Q: A histidine sits in a loop of this target, between an arginine and a proline. What does an antibody need to fit around it? The protein is an HPF/RaiA family ribosome-associated protein from Burkholderiales, and the binder is an Fv.

Target: MQVLFKPRHPQAIDLREMTERRVRFVLRRLGQTIPRAEIQMSDVNGPRGGADKRCQVALHTDGLRPVVVSSAAGDWRTALDDALARAARFLLRLRRRSTDSRRLRQRPIQYEL

Starting design: VH: QVQLVQSGAEVKKPGSSVKVSCKASGGTFSRYPLSWVRQAPGQGLEWMGWIFSYYRDTNYAQKFQGRVIITADESSNTAYMELNSLKSEDTAVYYCAKAGSRYSRGSGNSNSFAFDIWGQGTMVTVSS VL: DIVLTQTPLSLPVSLGDQASISCRSSQSLLYSDGETFFHWYLQKPGQSPKLLIYKASNRASGVPDRFSGSGSGTDFTLKISRVEAEDLGVYFCSQNGKDMPYTFGAGTKLELK

Predicted complex (target, then binder):
Amino acid sequence: MQVLFKPRHPQAIDLREMTERRVRFVLRRLGQTIPRAEIQMSDVNGPRGGADKRCQVALHTDGLRPVVVSSAAGDWRTALDDALARAARFLLRLRRRSTDSRRLRQRPIQYEL
Amino acid sequence: QVQLVQSGAEVKKPGSSVKVSCKASGGTFSRYPLSWVRQAPGQGLEWMGWIFSYYRDTNYAQKFQGRVIITADESSNTAYMELNSLKSEDTAVYYCAKAGSRYSRGSGNSNSFAFDIWGQGTMVTVSS
Amino acid sequence: DIVLTQTPLSLPVSLGDQASISCRSSQSLLYSDGETFFHWYLQKPGQSPKLLIYKASNRASGVPDRFSGSGSGTDFTLKISRVEAEDLGVYFCSQNGKDMPYTFGAGTKLELK
């Protein structure tokens, strides 16, 4: 799994190693099915003293649309962990839907005859 | 220390493309964002986008998304900005500008992404 | 996008005068730890812009101490205690701390009366 880190905020510039370790740990059971993960860290207008650190996670897989999830928190580690958990759950839901759709499309029509 | 030297002035017709180069000497730009900023005659400064080579990240202002391509060649220590589908409104001086932490001590947390080194500018004139 | 509004747009002075330039942000630029990613540049006639003040109040290398920056949140000020001929030109405020893209004020022309 390739991990791409995009520090869009000056305070995030040194967070590459922490980010790569967290991504690989959280996605350890899915890593062989995710050739690329992109992690963007930015700062947004949040409440005073609130959740102003944004982390966007994009998971790229073969045969599926990329899963893109964004979370905000008081620090980037928390935002990253939340976004990773949500992205992993969303990817698993998309895989179940894709599998179900393939089975339904292959259903025999000849039953009426 | 680090210096940015840009390619020379260009005159272009509407609908064509321009590619401006920015060569760094005395150091590299790969560890910090290198941005392109333009200034139309008698106007202010407008950020177009950046390349952050160390992270393989490009980021474009929405206004230029789809028309601008920023690239870098690390072997020649040169960045490029290509602007397509030129209009007369694109007549401007185009600057490359490097962010850095040269004013910080002790960590990247003191980084500002302020543009501390600027190229000399490249005039691009778009006229019939 | 965050809009920066500079006042005045033209500031005629005599050498030795005190000068004050204001910049107002359309959104608060107050961040955690009191950091403010707001900067001042000077563009002298026929030259590229040059960094004067970074993070609201820090003088860039080689900038004389007659330049001072202040402010936080939405209101920022650049002061020149005693204007010299080399200070003439256009002053730009900028920000890069909340959302991309980087934005600039329209500029303040410091010129002789």

A: The structures and effects on binding described here are all computed, with none measured at the bench. Numbering runs sequentially along each chain rather than by an antibody scheme. Binder residues are marked heavy or light, and all others are the target's.

That histidine is H9. At the start, the heavy chain covers much of the stretch from F5 to R16, while the light chain meets H9, P10 and Q11 and extends to D43, N45 and K53.

Q: What does heavy F113E do?

A: Heavy F113, in CDR-H3, lies against H9, P10 and I13. Glutamate there is predicted to destabilize the complex severely. No reliable pose emerges, but the likely problem is that a charge replaces a ring covering nonpolar proline and isoleucine side chains.

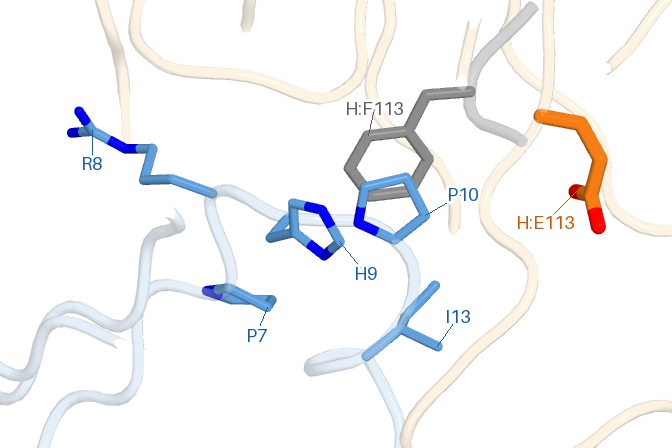
Heavy F113E overlaid on the earlier pose, with the old side chain gray, the new one orange, and target P7, R8, H9, P10 and I13 blue. These views use one predicted model apiece and draw its polar contacts as dashes; the description keeps to bonds found in a majority of the models.

Q: How about heavy F52D/N111D?

A: Heavy F52 in CDR-H2 rests on P7 and I13, while heavy N111 in CDR-H3 only grazes P10 and I13. The pair is predicted to destabilize the complex greatly, leaving the binder's placement uncertain. Losing the ring's hydrophobic contact is a plausible cause, though this variant cannot separate the substitutions.

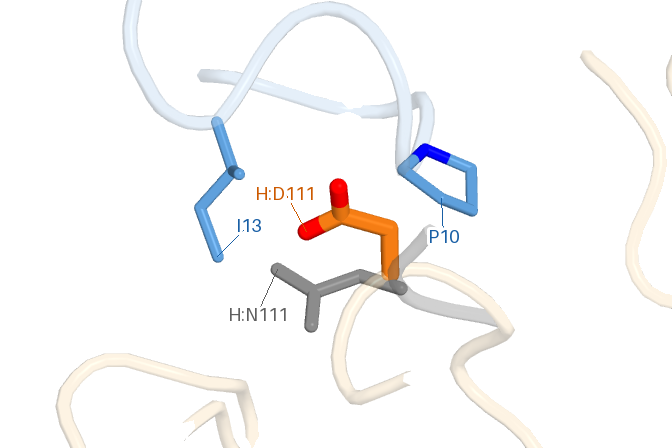
Heavy N111D overlaid on the earlier pose, beside target P10 and I13.

Q: And heavy R56L?

A: This CDR-H2 arginine makes only glancing contact with Q2. Leucine is predicted to leave stability about the same, so the starting design remains the running best. The new side chain brushes K6, and elsewhere light D99 gains a backbone hydrogen bond with D43 and a salt bridge with R54. Those additions bring no clear benefit, and heavy position 56 appears peripheral.

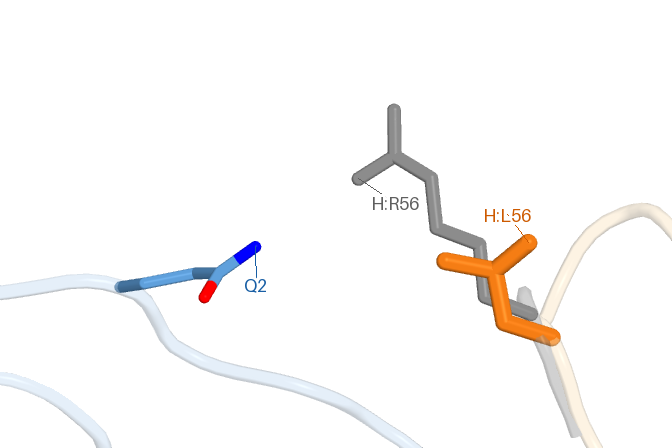
Heavy R56L with target Q2.

Q: What happens with heavy Y55W/light K98A?

A: Heavy Y55 in CDR-H2 sits against F5, P7 and R16 and hydrogen-bonds to the backbone of I13. Light K98 in CDR-L3 forms a salt bridge with D43. Changing both is predicted to destabilize the complex sharply, and the new contacts cannot be assigned with confidence. Tryptophan is bulkier and lacks tyrosine's hydroxyl, while alanine cannot pair with an acid, so either substitution or both could be responsible.

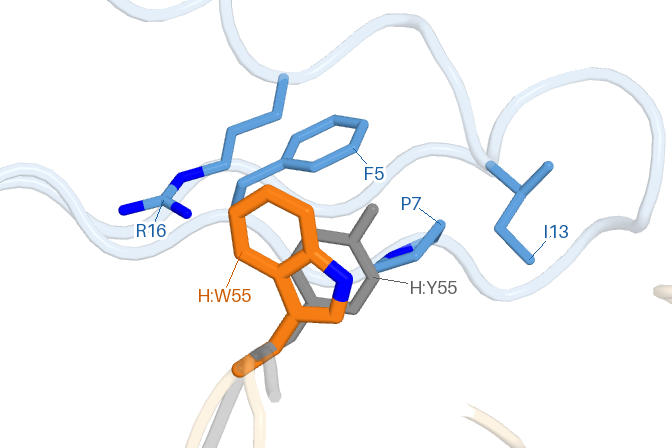
Heavy Y55W overlaid on the earlier pose, among target F5, P7, I13 and R16.

Q: What about light D33E/F37Y?

A: Both lie in CDR-L1, where light D33 skims Q11 and light F37 leans on H9, P10 and Q11. Together the substitutions are predicted to stabilize the complex, and this variant becomes the running best. Light E33 still only skims Q11, while light Y37 keeps its ring against H9 and P10. These contacts do not explain the gain, and neither substitution can take the credit alone.

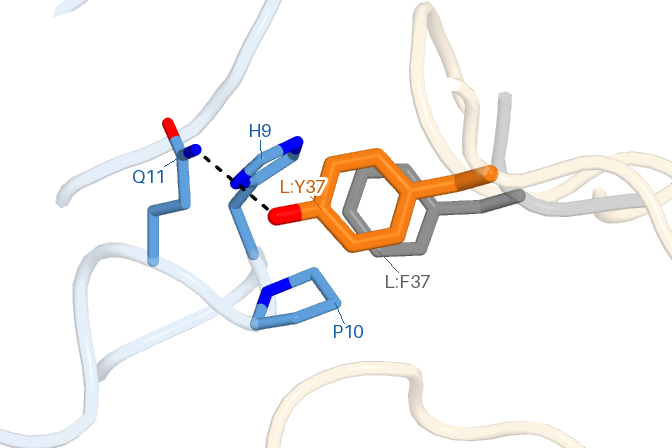
Light F37Y with target H9, P10 and Q11.

Q: How does light S32Y fare?

A: In the running best, this CDR-L1 serine is just within reach of K53 and G74. Tyrosine is predicted to destabilize the complex, so serine stays. With no dependable pose, one can only suggest that a large ring is hard to accommodate there.

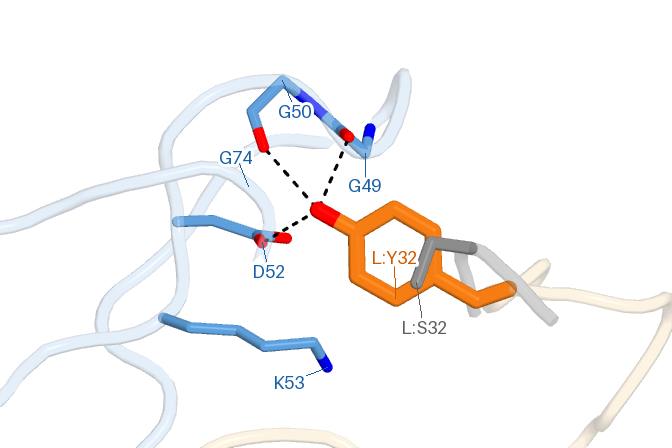
Light S32Y with target G49, G50, D52, K53 and G74.

Q: And next door, light Y31F?

A: Light Y31 now rests against H9. Removing its hydroxyl is predicted to stabilize the complex, and the substitution joins light D33E/F37Y in the running best. Light F31 contacts H9, Q11, D43, D52 and K53, and the backbone of light S32 gains a hydrogen bond to D52.

Although these target residues are polar, their side chains also offer carbon surfaces to a ring. Phenylalanine may settle among them more easily because it has no hydroxyl needing room and a hydrogen-bond partner.

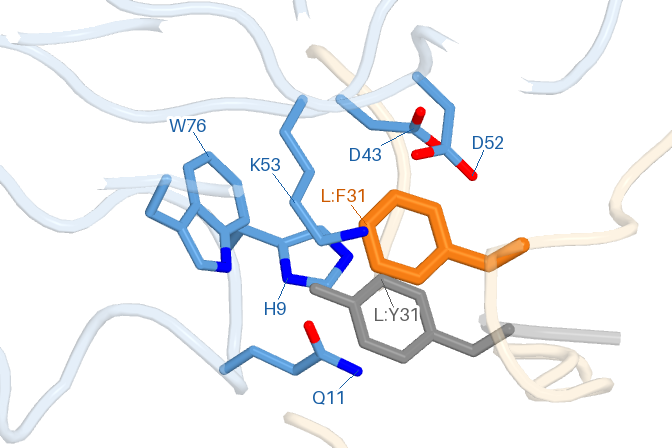
Light Y31F with target H9, Q11, D43, D52, K53 and W76.

Q: What does heavy F113H do?

A: Heavy F113 still covers H9, P10 and I13. Histidine is predicted to destabilize the complex strongly and gives no trustworthy pose. It keeps an aromatic ring, but a smaller and more polar one. Taken with the glutamate result, this suggests that the patch needs a hydrophobic partner.

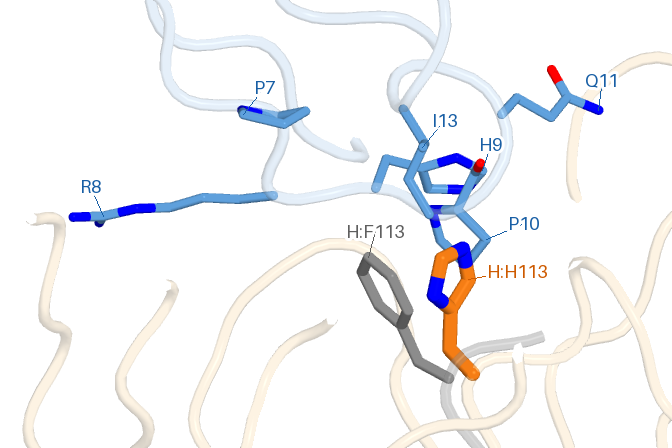
Heavy F113H overlaid on the earlier pose, near target H9, P10 and I13.

Q: What about heavy N111D by itself?

A: Heavy N111 has just a marginal contact with P10. The prediction is that aspartate stabilizes the complex, so it is carried into the running best. Heavy D111 only grazes P10 and Q11, but elsewhere in CDR-H3, heavy R102 now meets D14 and heavy Y103 meets I13.

The benefit may therefore be indirect, through the way the loop sits. It also points to heavy F52D as the likelier cause of the earlier pair's loss, although the light chain has changed since.

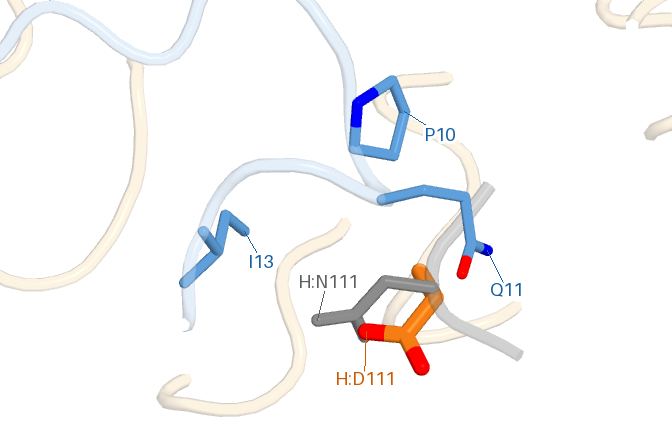
Heavy N111D with target P10, Q11 and I13.

Q: How does light S32Y behave in this background?

A: Here light S32 hydrogen-bonds to K53. Tyrosine is again predicted to destabilize the complex, this time by a wide margin. Its contacts are uncertain, but it may now cost a hydrogen bond as well as adding bulk.

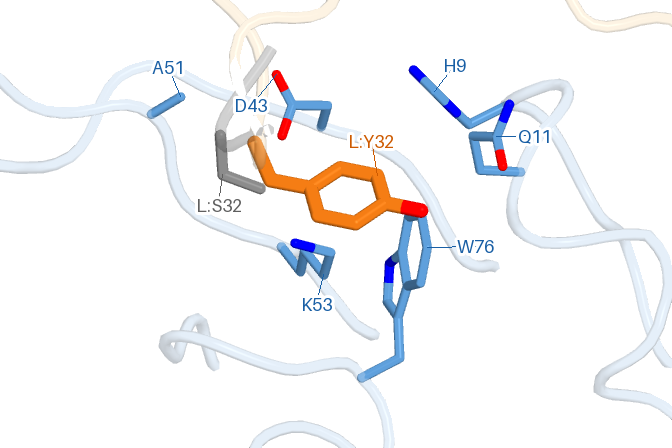
Light S32Y overlaid on the earlier pose, near target D43, A51, K53 and W76.

Q: And heavy Y55E?

A: Heavy Y55 retains its contacts with F5, P7 and R16 and its hydrogen bond to the I13 backbone. Glutamate is predicted to destabilize the complex greatly, with no convincing pose. An acid might seem a natural partner for R16, but it probably cannot replace a broad ring against F5 and P7 or reach the backbone as the hydroxyl does.

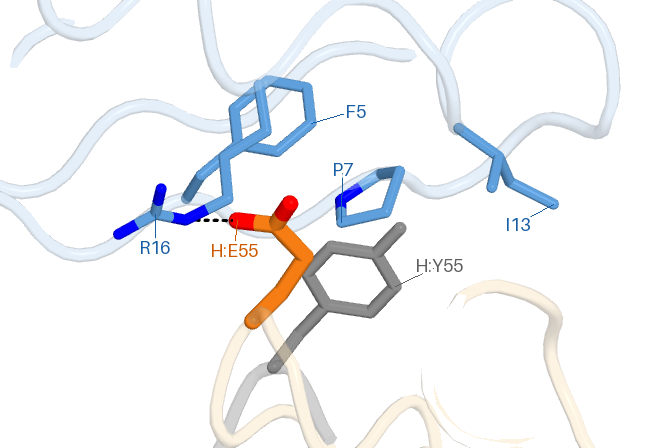
Heavy Y55E with target F5, P7, I13 and R16.

Q: What comes of heavy F113H/light S32Y?

A: This replaces the phenylalanine on H9, P10 and I13 along with the serine bonded to K53. The combination is predicted to destabilize the complex severely, and the binder cannot be placed reliably. Each substitution is unfavorable alone, and nothing suggests that one compensates for the other.

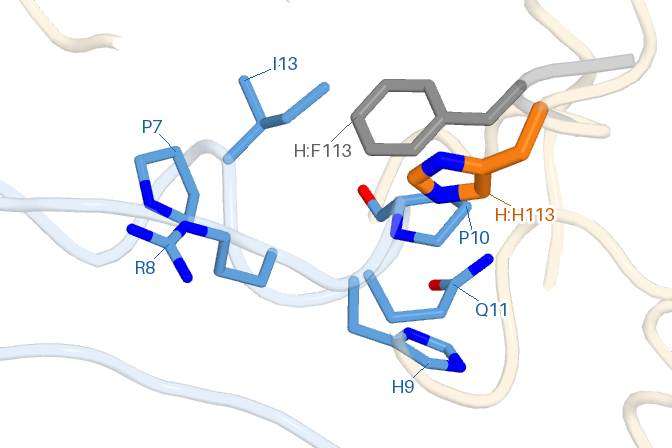
Heavy F113H overlaid on the earlier pose, with target P7, R8, H9, P10, Q11 and I13.

Q: How about light F31Y/S32Y?

A: Light F31 nestles among H9, Q11, D43, K53 and W76, beside the bond from light S32 to K53. The adjacent tyrosines are predicted to destabilize the complex strongly. Light Y31 keeps only D43, and light Y32 lies against G50. Light K98 also loses its packing and salt bridge with D43 and its hydrogen bond to N45. The added bulk may displace this side of the light chain, though each substitution's share is unclear.

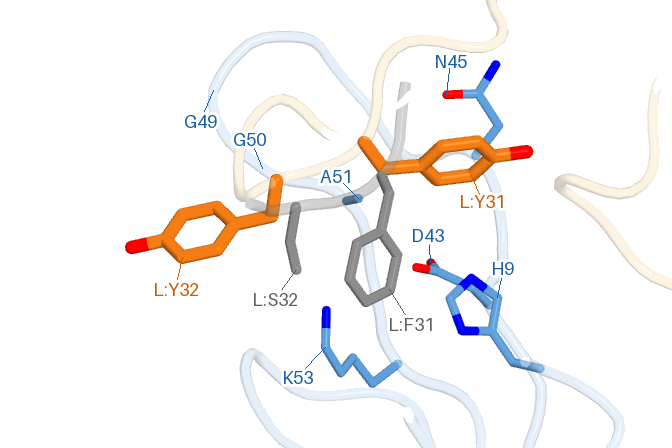
Light F31Y/S32Y with target H9, D43, N45, G50 and K53.

Q: What does heavy Y55E/light S32Y give?

A: The heavy tyrosine engages F5, P7, R16 and the I13 backbone, and the light serine engages K53. A large destabilization of the complex is predicted when both are replaced. The pose is unresolved, but the outcome agrees with what each substitution does separately.

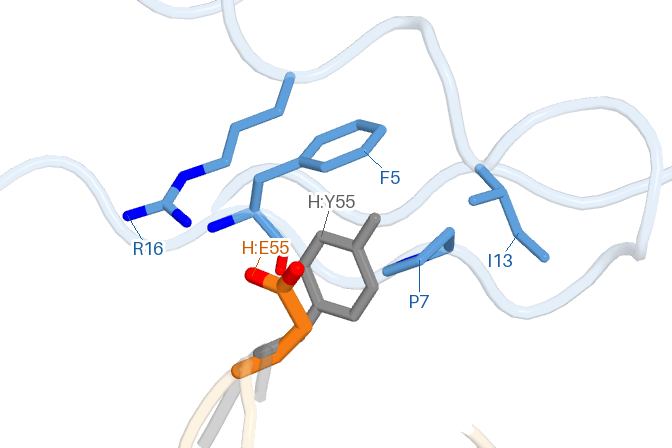
Heavy Y55E overlaid on the earlier pose, beside target F5, P7, I13 and R16.

Q: And light N96L?

A: Light N96, in CDR-L3, has no consistent contact with the target. Even so, leucine is predicted to destabilize the complex sharply. It makes no lasting contact either, but the interface shifts: heavy R102 loses its packing with D14, heavy Y103 leaves I13, and the backbone of light S28 loses its hydrogen bond to N45. New contacts from heavy Y54 to R16 and light L30 to R48 apparently do not compensate. The asparagine may help support the surrounding loops.

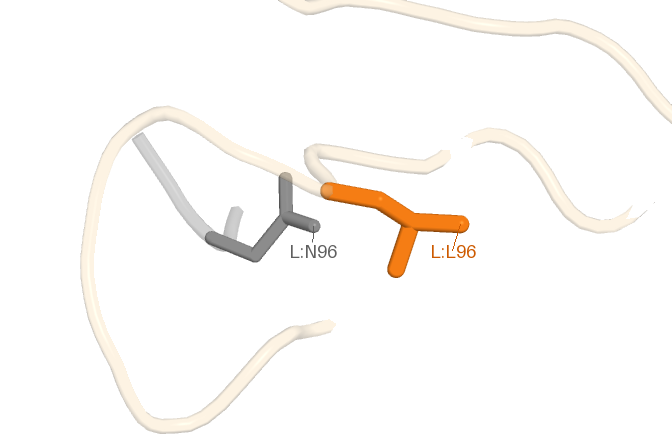
Light N96L, with no target residue close enough to be drawn.

Q: Which design comes out best overall?

A: The one carrying heavy N111D and light Y31F/D33E/F37Y. Together these are predicted to stabilize the complex greatly relative to the start, with moderate confidence in the modelled interface.

Final design: VH: QVQLVQSGAEVKKPGSSVKVSCKASGGTFSRYPLSWVRQAPGQGLEWMGWIFSYYRDTNYAQKFQGRVIITADESSNTAYMELNSLKSEDTAVYYCAKAGSRYSRGSGNSDSFAFDIWGQGTMVTVSS VL: DIVLTQTPLSLPVSLGDQASISCRSSQSLLFSEGETYFHWYLQKPGQSPKLLIYKASNRASGVPDRFSGSGSGTDFTLKISRVEAEDLGVYFCSQNGKDMPYTFGAGTKLELK

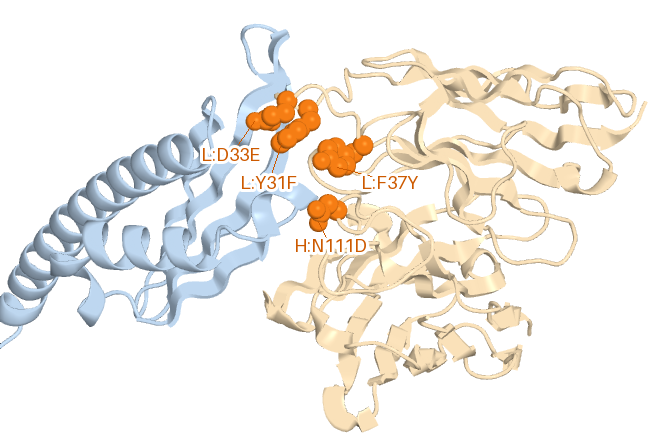
The whole final complex, with the target pale blue, the binder pale orange and the side chains that differ from the start as orange spheres.

Q: So what does this target want from a binder?

A: The predictions favor aromatic side chains around the H9 loop and its flanks: phenylalanine at heavy 113 over H9, P10 and I13, tyrosine at heavy 55 against F5, P7 and R16, and phenylalanine rather than tyrosine at light 31, between H9 and K53. In the final model, light Y37 also covers H9 and P10 and hydrogen-bonds to Q11.

Complementary charges surround these rings. Heavy D57 pairs with R8, heavy R102 with D14, light E33 with K53, light K98 with D43 and light D99 with R54, though no variant isolates the value of any of these bridges. The predictions also favor a small serine at light 32, aspartate at heavy 111 and asparagine at light 96, the last two probably for loop shape.

They argue against glutamate or histidine at heavy 113, glutamate at heavy 55, tyrosine at light 32 and leucine at light 96. Heavy F52D, heavy Y55W and light K98A also deserve caution, although each appears only alongside another substitution.